# Editing an antibody Fv against a Clostridium PAS fold protein

The starting design is a 223-residue antibody Fv modelled against a PAS fold protein from Clostridium, whose sequence here may cover just one domain.

Target: MSNITALRGIKELPFIVANDDVIVEVSQQFLDMTEFTVEDFKNKNIVELFRVLRVGPGVSYENIDDTTDYFLFTKSFEVKFVNIKVTGDIQEKVYVF

Starting design: VH: QVQLQESGAEVMKPGASVKISCKATGYTFTRYFMEWVKQRPGHGLEWIGEIDPKYRLIYYNEKFKGKATFTADTSSNTAYMQLSSLTSEDSAVYYCARDLNVFDYWGQGTTLTVSS VL: DIELTQSPATLSVTPGDSVSLSCRASQSVQFNLHWYQQKSHESPRLLIKYVSERESGIPSRFSGSGSGTDFTLSINSVETEDFGMYFCQQMGYETFTFGGGTKLEIK

Predicted starting complex, target first:
Amino acid sequence: MSNITALRGIKELPFIVANDDVIVEVSQQFLDMTEFTVEDFKNKNIVELFRVLRVGPGVSYENIDDTTDYFLFTKSFEVKFVNIKVTGDIQEKVYVF
Amino acid sequence: QVQLQESGAEVMKPGASVKISCKATGYTFTRYFMEWVKQRPGHGLEWIGEIDPKYRLIYYNEKFKGKATFTADTSSNTAYMQLSSLTSEDSAVYYCARDLNVFDYWGQGTTLTVSS
Amino acid sequence: DIELTQSPATLSVTPGDSVSLSCRASQSVQFNLHWYQQKSHESPRLLIKYVSERESGIPSRFSGSGSGTDFTLSINSVETEDFGMYFCQQMGYETFTFGGGTKLEIK
């Protein structure tokens, strides 16, 4: 029950799941927020996602700080301010935006 | 302290190829894109492209596709740019720069002279 | 590609003068606009990032402002070490571009 509740809490959030830095899942909320399609990100390297969205300031995708307000740019060049939380390990890493 | 050390000046004939190196010290080489920039007198700065050294992901300015080729050697913390089929238009100073959402550190520049 | 138009091409000033350097983008780059200084025979140096944030070690006489398409680098009371070239750069699009530069020179 606790795992299902935790998954329900994430399902309504913009998130990405990566496996060895390769994106294997993209939430609909992330696609809606960024205005990109699943084909733009799925099976791409996480480095490519960070580059496409111009995530900043000063972010190394390996060292995301959950106390920093980051920005990203949508496909239509709208800026979004996010706090990025990263959980899991290299085999399954979850980025919640 | 972060330092980018480029290879020395080159004088080349038209049609040749040249390989410019950029050795990085003072930071984790694999965590940052390496950028390449061309500067000709009176033409300002032109972005050539970038490489992610960890995964070797490369993005070229369309104007330089077929002209420039990037590589990186993570064992020596060195990025390379090869310029092929040289012409007088390739005579310039070439910079490498570290990218952390801005170009915060630059190499000293490599002067390339292509003389006919 | 996004064009960045810098004006004027040359500013001739006396030390102690205050100046403004213009950078205009052909379309919005939001706040992904940065400024670099290049002194004679040197590499470019980062001055201002994200329109208005001074890089560490940059004197407070340098400031940046603007948004979208119109940006300004201001130097309050120019010092002799400030003479050289100034470039704006956008990184809001996949192909990064630089302005043509403004030369700040002694009158």

Numbering runs sequentially along each chain rather than by an antibody scheme. All structures and binding outcomes here are computed, and none comes from an assay.

VH CDR-H1 and CDR-H2 cover the target helix bearing V47, E48 and R51, and reach its loop residues D21, N45 and E62. CDR-H3 meets the target loop from V55 to V59. VL rests on target R54 and on the strand residues F71, F73, F77 and V79. Each round edits the baseline, the best design so far.

## Round 1: VH R31H + VL F96Y

Predicted binding is improved. In CDR-H1, VH H31 replaces the arginine's salt bridge to target E62 with a hydrogen bond. In CDR-L3, VL F96 packs against target R54, whereas Y96 only grazes R51 and R54. VH E50 also stops packing on target R51. These contacts do not explain the gain, and neither edit can be credited alone. Both enter the baseline.

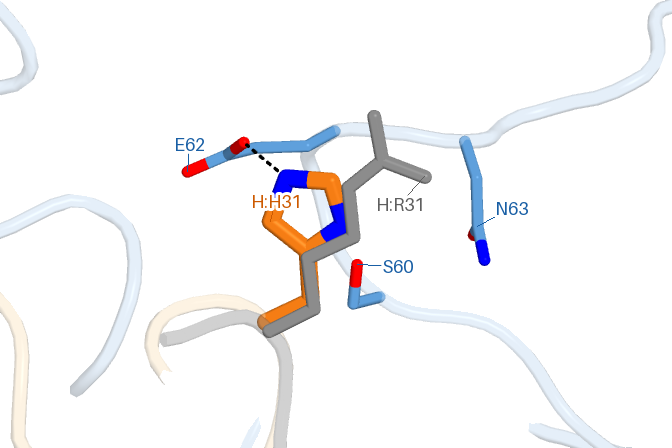
VH R31H near target S60, E62 and N63, with the old side chain gray, the new one orange and target residues blue. Here and below, any dashes link polar atoms that lie close in one sampled model; the discussion ignores those that don't recur across predictions.

## Round 2: VH Y55W + Y59E

This variant is expected to be a much weaker binder. In the baseline's CDR-H2, VH Y55 hydrogen-bonds to target D21 and packs against D21, N45 and V47, while VH Y59 lies against target R51. The variant cannot be placed reliably, so its contacts are unknown and either tyrosine's loss could be responsible.

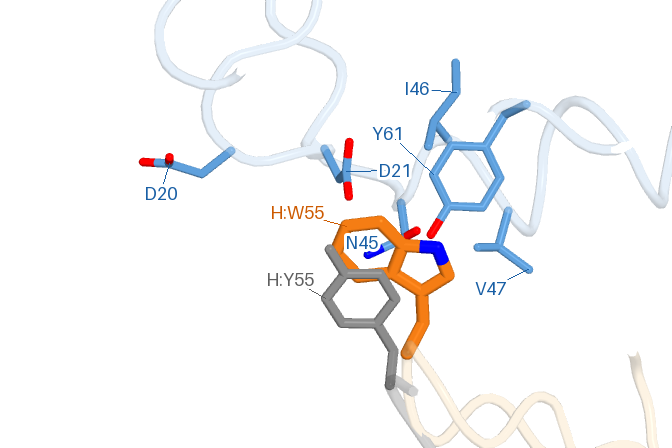
VH Y55W, laid onto the earlier design's pose, near target D21, N45 and V47.

## Round 3: VH N101G

The predicted effect is strongly negative. VH N101 in CDR-H3 hydrogen-bonds to the backbone of target V55, G58 and V59, but glycine keeps no lasting contact. An amide can both donate and accept hydrogen bonds, which probably suits it to this exposed loop backbone.

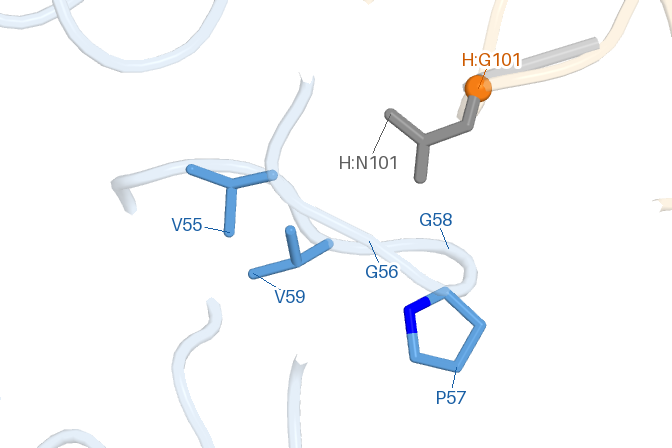
VH N101G beside the target loop from V55 to V59.

## Round 4: VH D52M + VL Y50M

The pair makes a far poorer predicted binder. In the baseline, VH D52 in CDR-H2 touches target V47, and VL Y50 in CDR-L2 packs against target P57 and F71. No dependable pose emerges with the methionines. Losing a flat ring against proline and phenylalanine may be costly, but the two edits cannot be separated.

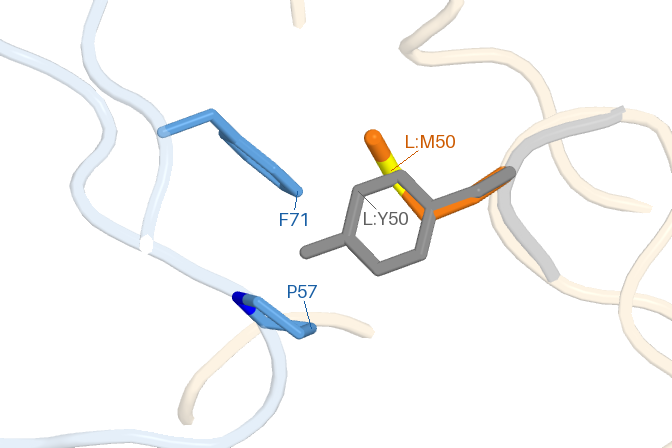
VL Y50M, laid onto the earlier design's pose, near target P57 and F71.

## Round 5: VL F31L + N32V

Predicted binding is greatly reduced. In CDR-L1, VL F31 packs against target F71, F73 and V79, and the smaller leucine misses F73. VL V32 touches target F73 as the asparagine does. VL Y50 gains a hydrogen bond to the target G58 backbone, but VH N101 loses those to G58 and V59. Together the edits seem to unsettle the neighbouring loop contact.

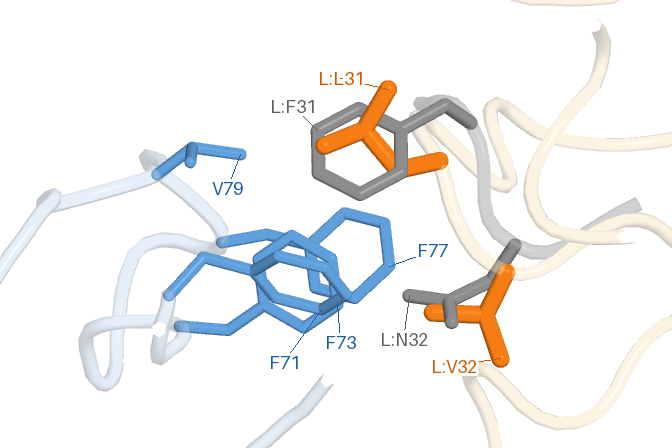
VL F31L + N32V against target F71, F73, F77 and V79.

## Round 6: VH Y55T

This edit alone is expected to give a much weaker binder, and its pose is uncertain. Threonine retains a hydroxyl but is probably too short to do what VH Y55 does: hydrogen-bond to target D21 while covering N45 and V47.

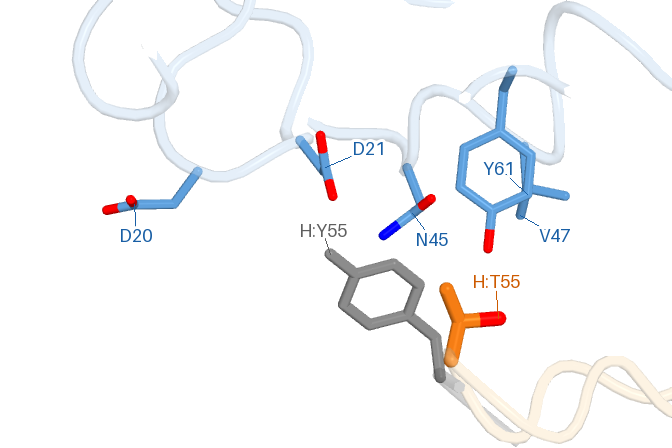
VH Y55T near target D21, N45 and V47.

## Round 7: VH Y59D + VL Y93M

The predicted effect is large and negative. The edits remove the ring of VH Y59 from target R51 and that of VL Y93, in CDR-L3, from target F77. Y93 also makes a backbone hydrogen bond to target R54 in the baseline. With no trustworthy pose for the variant, the cost may lie at either site.

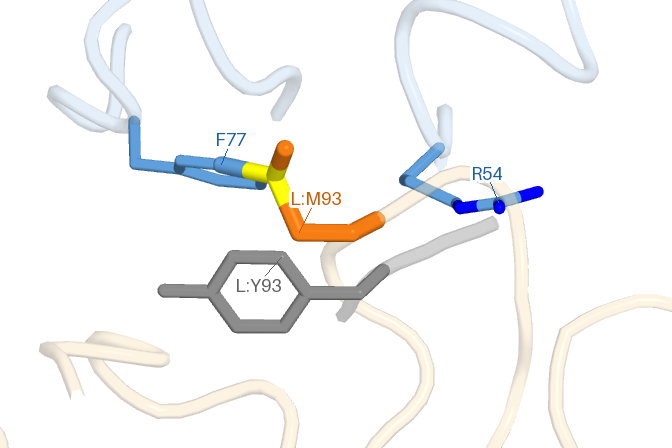
VL Y93M near target R54 and F77.

## Round 8: VH Y55K + Y59T

This is a far poorer predicted binder, with no well-defined placement. A lysine at VH 55 could in principle pair with target D21, but it has no ring to lay over N45 and V47. Threonine at VH 59 likewise gives up the ring against target R51.

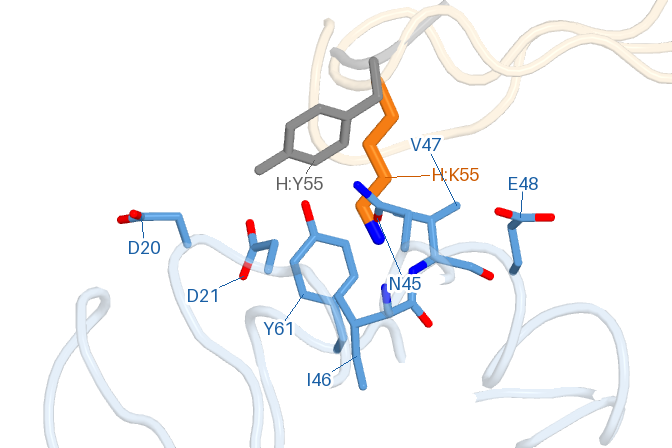
VH Y55K, laid onto the earlier design's pose, near target D21, N45, V47 and E48.

## Round 9: VL E53T

Predicted binding is essentially unchanged. Neither glutamate nor threonine at this CDR-L2 position holds a contact with the target, which likely explains the indifference. The baseline keeps VL E53.

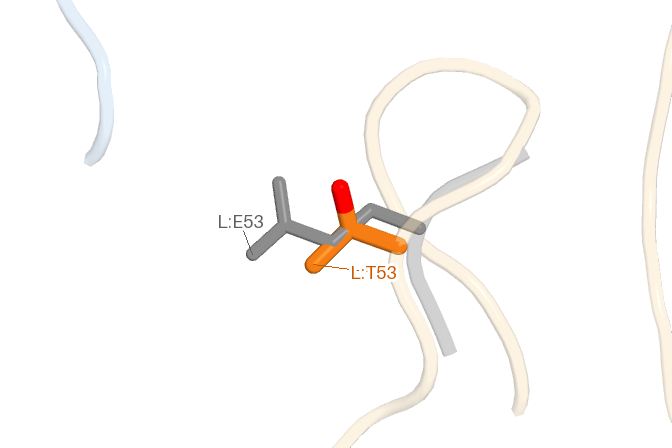
VL E53T, with no target residue close enough to be drawn.

## Round 10: VH Y59E

Predicted binding is sharply reduced, and the complex cannot be modelled with confidence. Glutamate might seem a natural partner for target R51, but VH E50 already pairs with it and target E48 is nearby. Since the aspartate and threonine variants also fare badly, the likelier need at VH 59 is a ring against the arginine.

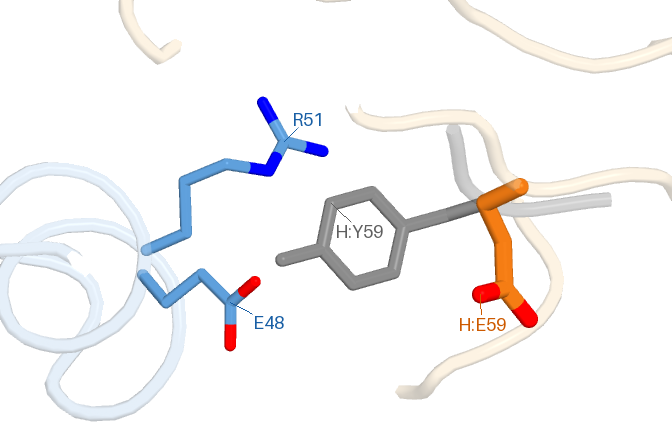
VH Y59E near target E48 and R51.

## Round 11: VH F33Y + D52A

The variant is expected to be a far weaker binder. In the baseline, VH F33 in CDR-H1 packs against target V47 and R51, with VH D52 also on V47. An added hydroxyl could crowd this spot, or alanine could leave a gap, but without a reliable pose neither explanation can be checked.

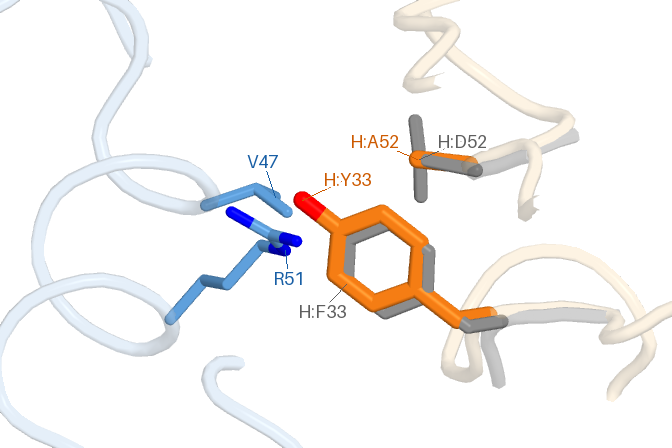
VH F33Y + D52A near target V47 and R51.

## Round 12: VH L57I

The predicted effect is positive. In CDR-H2, VH I57 packs against target N45, V47 and E48, just as leucine does. Branching closer to the backbone may fit the helix better, though the contacts reveal no difference. The edit joins the baseline.

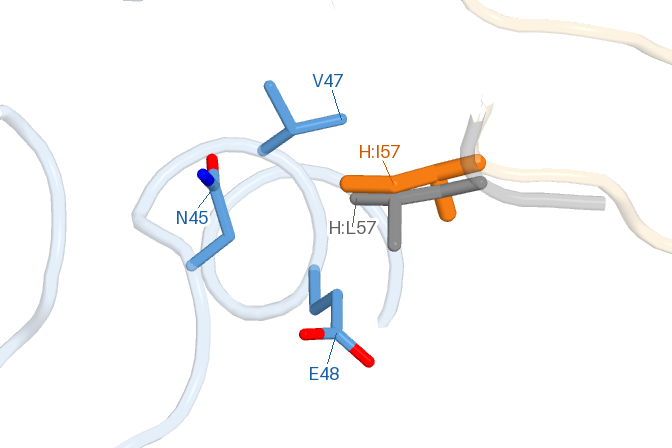
VH L57I against target N45, V47 and E48.

## Round 13: VL Y96R

The result is a poorer predicted binder. VL Y96 packs against target R54 in the current baseline, whereas R96 brings a positive charge close to target R51, suggesting repulsion. A backbone hydrogen bond to target R54 also shifts from VL M91 to VL G92.

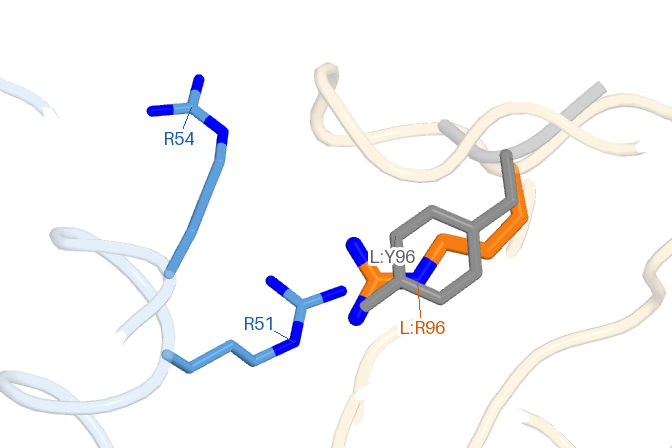
VL Y96R near target R51 and R54.

## Round 14: VL F31Y

Predicted binding is much reduced. VL Y31 keeps the contact with target V79 but loses F71 and F73, and VH N101 drops its hydrogen bond to the target V59 backbone. The hydroxyl seems to fit poorly in this nonpolar patch. Both here and in round 5, less coverage of the patch accompanies a looser hold on the loop.

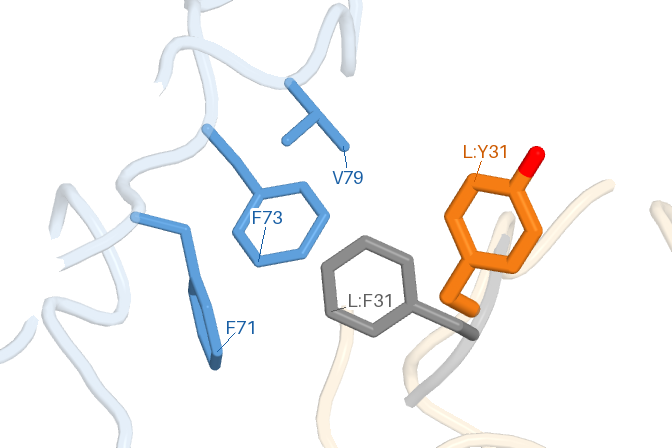
VL F31Y against target F71, F73 and V79.

## Round 15: VH D52Y + VL G92L

This pair is expected to make a stronger binder. VH Y52 retains the aspartate's contact with target V47 and also reaches Y61. In CDR-L3, VL G92 only brushes target R54 and F77, while L92 packs against F73 and F77 and makes a backbone hydrogen bond to R54. VL Y96 now packs against and hydrogen-bonds to target R51. Both edits plausibly cover more nonpolar surface, though their shares are unknown, and both are kept.

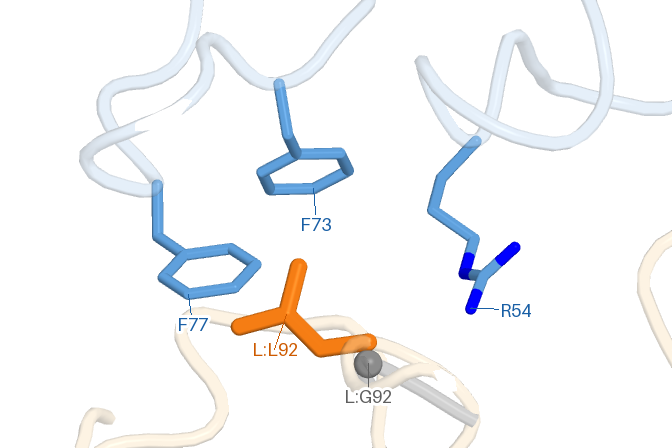
VL G92L against target R54, F73 and F77.

## The final design

The best design carries VH R31H + D52Y + L57I and VL G92L + F96Y. It is a far better predicted binder than the start, and its interface is modelled with confidence.

Final design: VH: QVQLQESGAEVMKPGASVKISCKATGYTFTHYFMEWVKQRPGHGLEWIGEIYPKYRIIYYNEKFKGKATFTADTSSNTAYMQLSSLTSEDSAVYYCARDLNVFDYWGQGTTLTVSS VL: DIELTQSPATLSVTPGDSVSLSCRASQSVQFNLHWYQQKSHESPRLLIKYVSERESGIPSRFSGSGSGTDFTLSINSVETEDFGMYFCQQMLYETYTFGGGTKLEIK

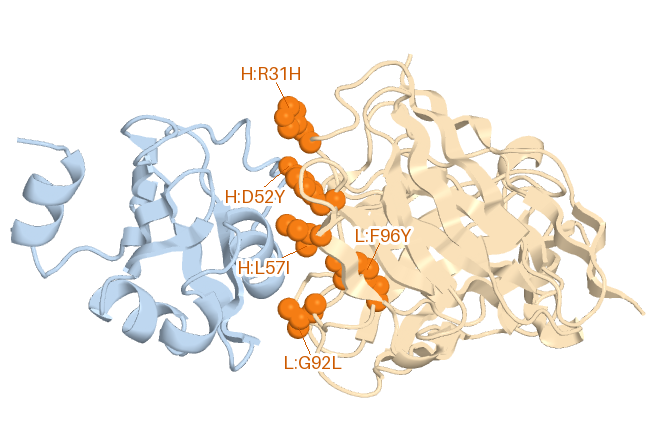
The whole final complex, with the target pale blue, the binder pale orange and side chains that differ from the start as orange spheres.

## What this target wants

Around the target helix, the predictions favor aromatic packing: tyrosine at VH 55 for D21, N45 and V47, tyrosine at VH 59 against R51, and isoleucine over leucine at VH 57. The best design also has VH F33 and Y52 on target V47, and salt bridges from VH E50 to target R51 and VH K54 to target D21 and E62.

The target's V55 to V59 loop favors the amide of VH N101, and its phenylalanine-rich strands favor phenylalanine at VL 31. VL Y50, L92 and Y93 extend that nonpolar cover, though none is tested alone. The CDR-L3 backbone hydrogen-bonds to target R51 and R54.

The predictions argue against shortening VH Y55 or N101, trading VH Y59 for an acid, adding a hydroxyl at VL 31, or placing a positive charge at VL 96 beside the target's arginines.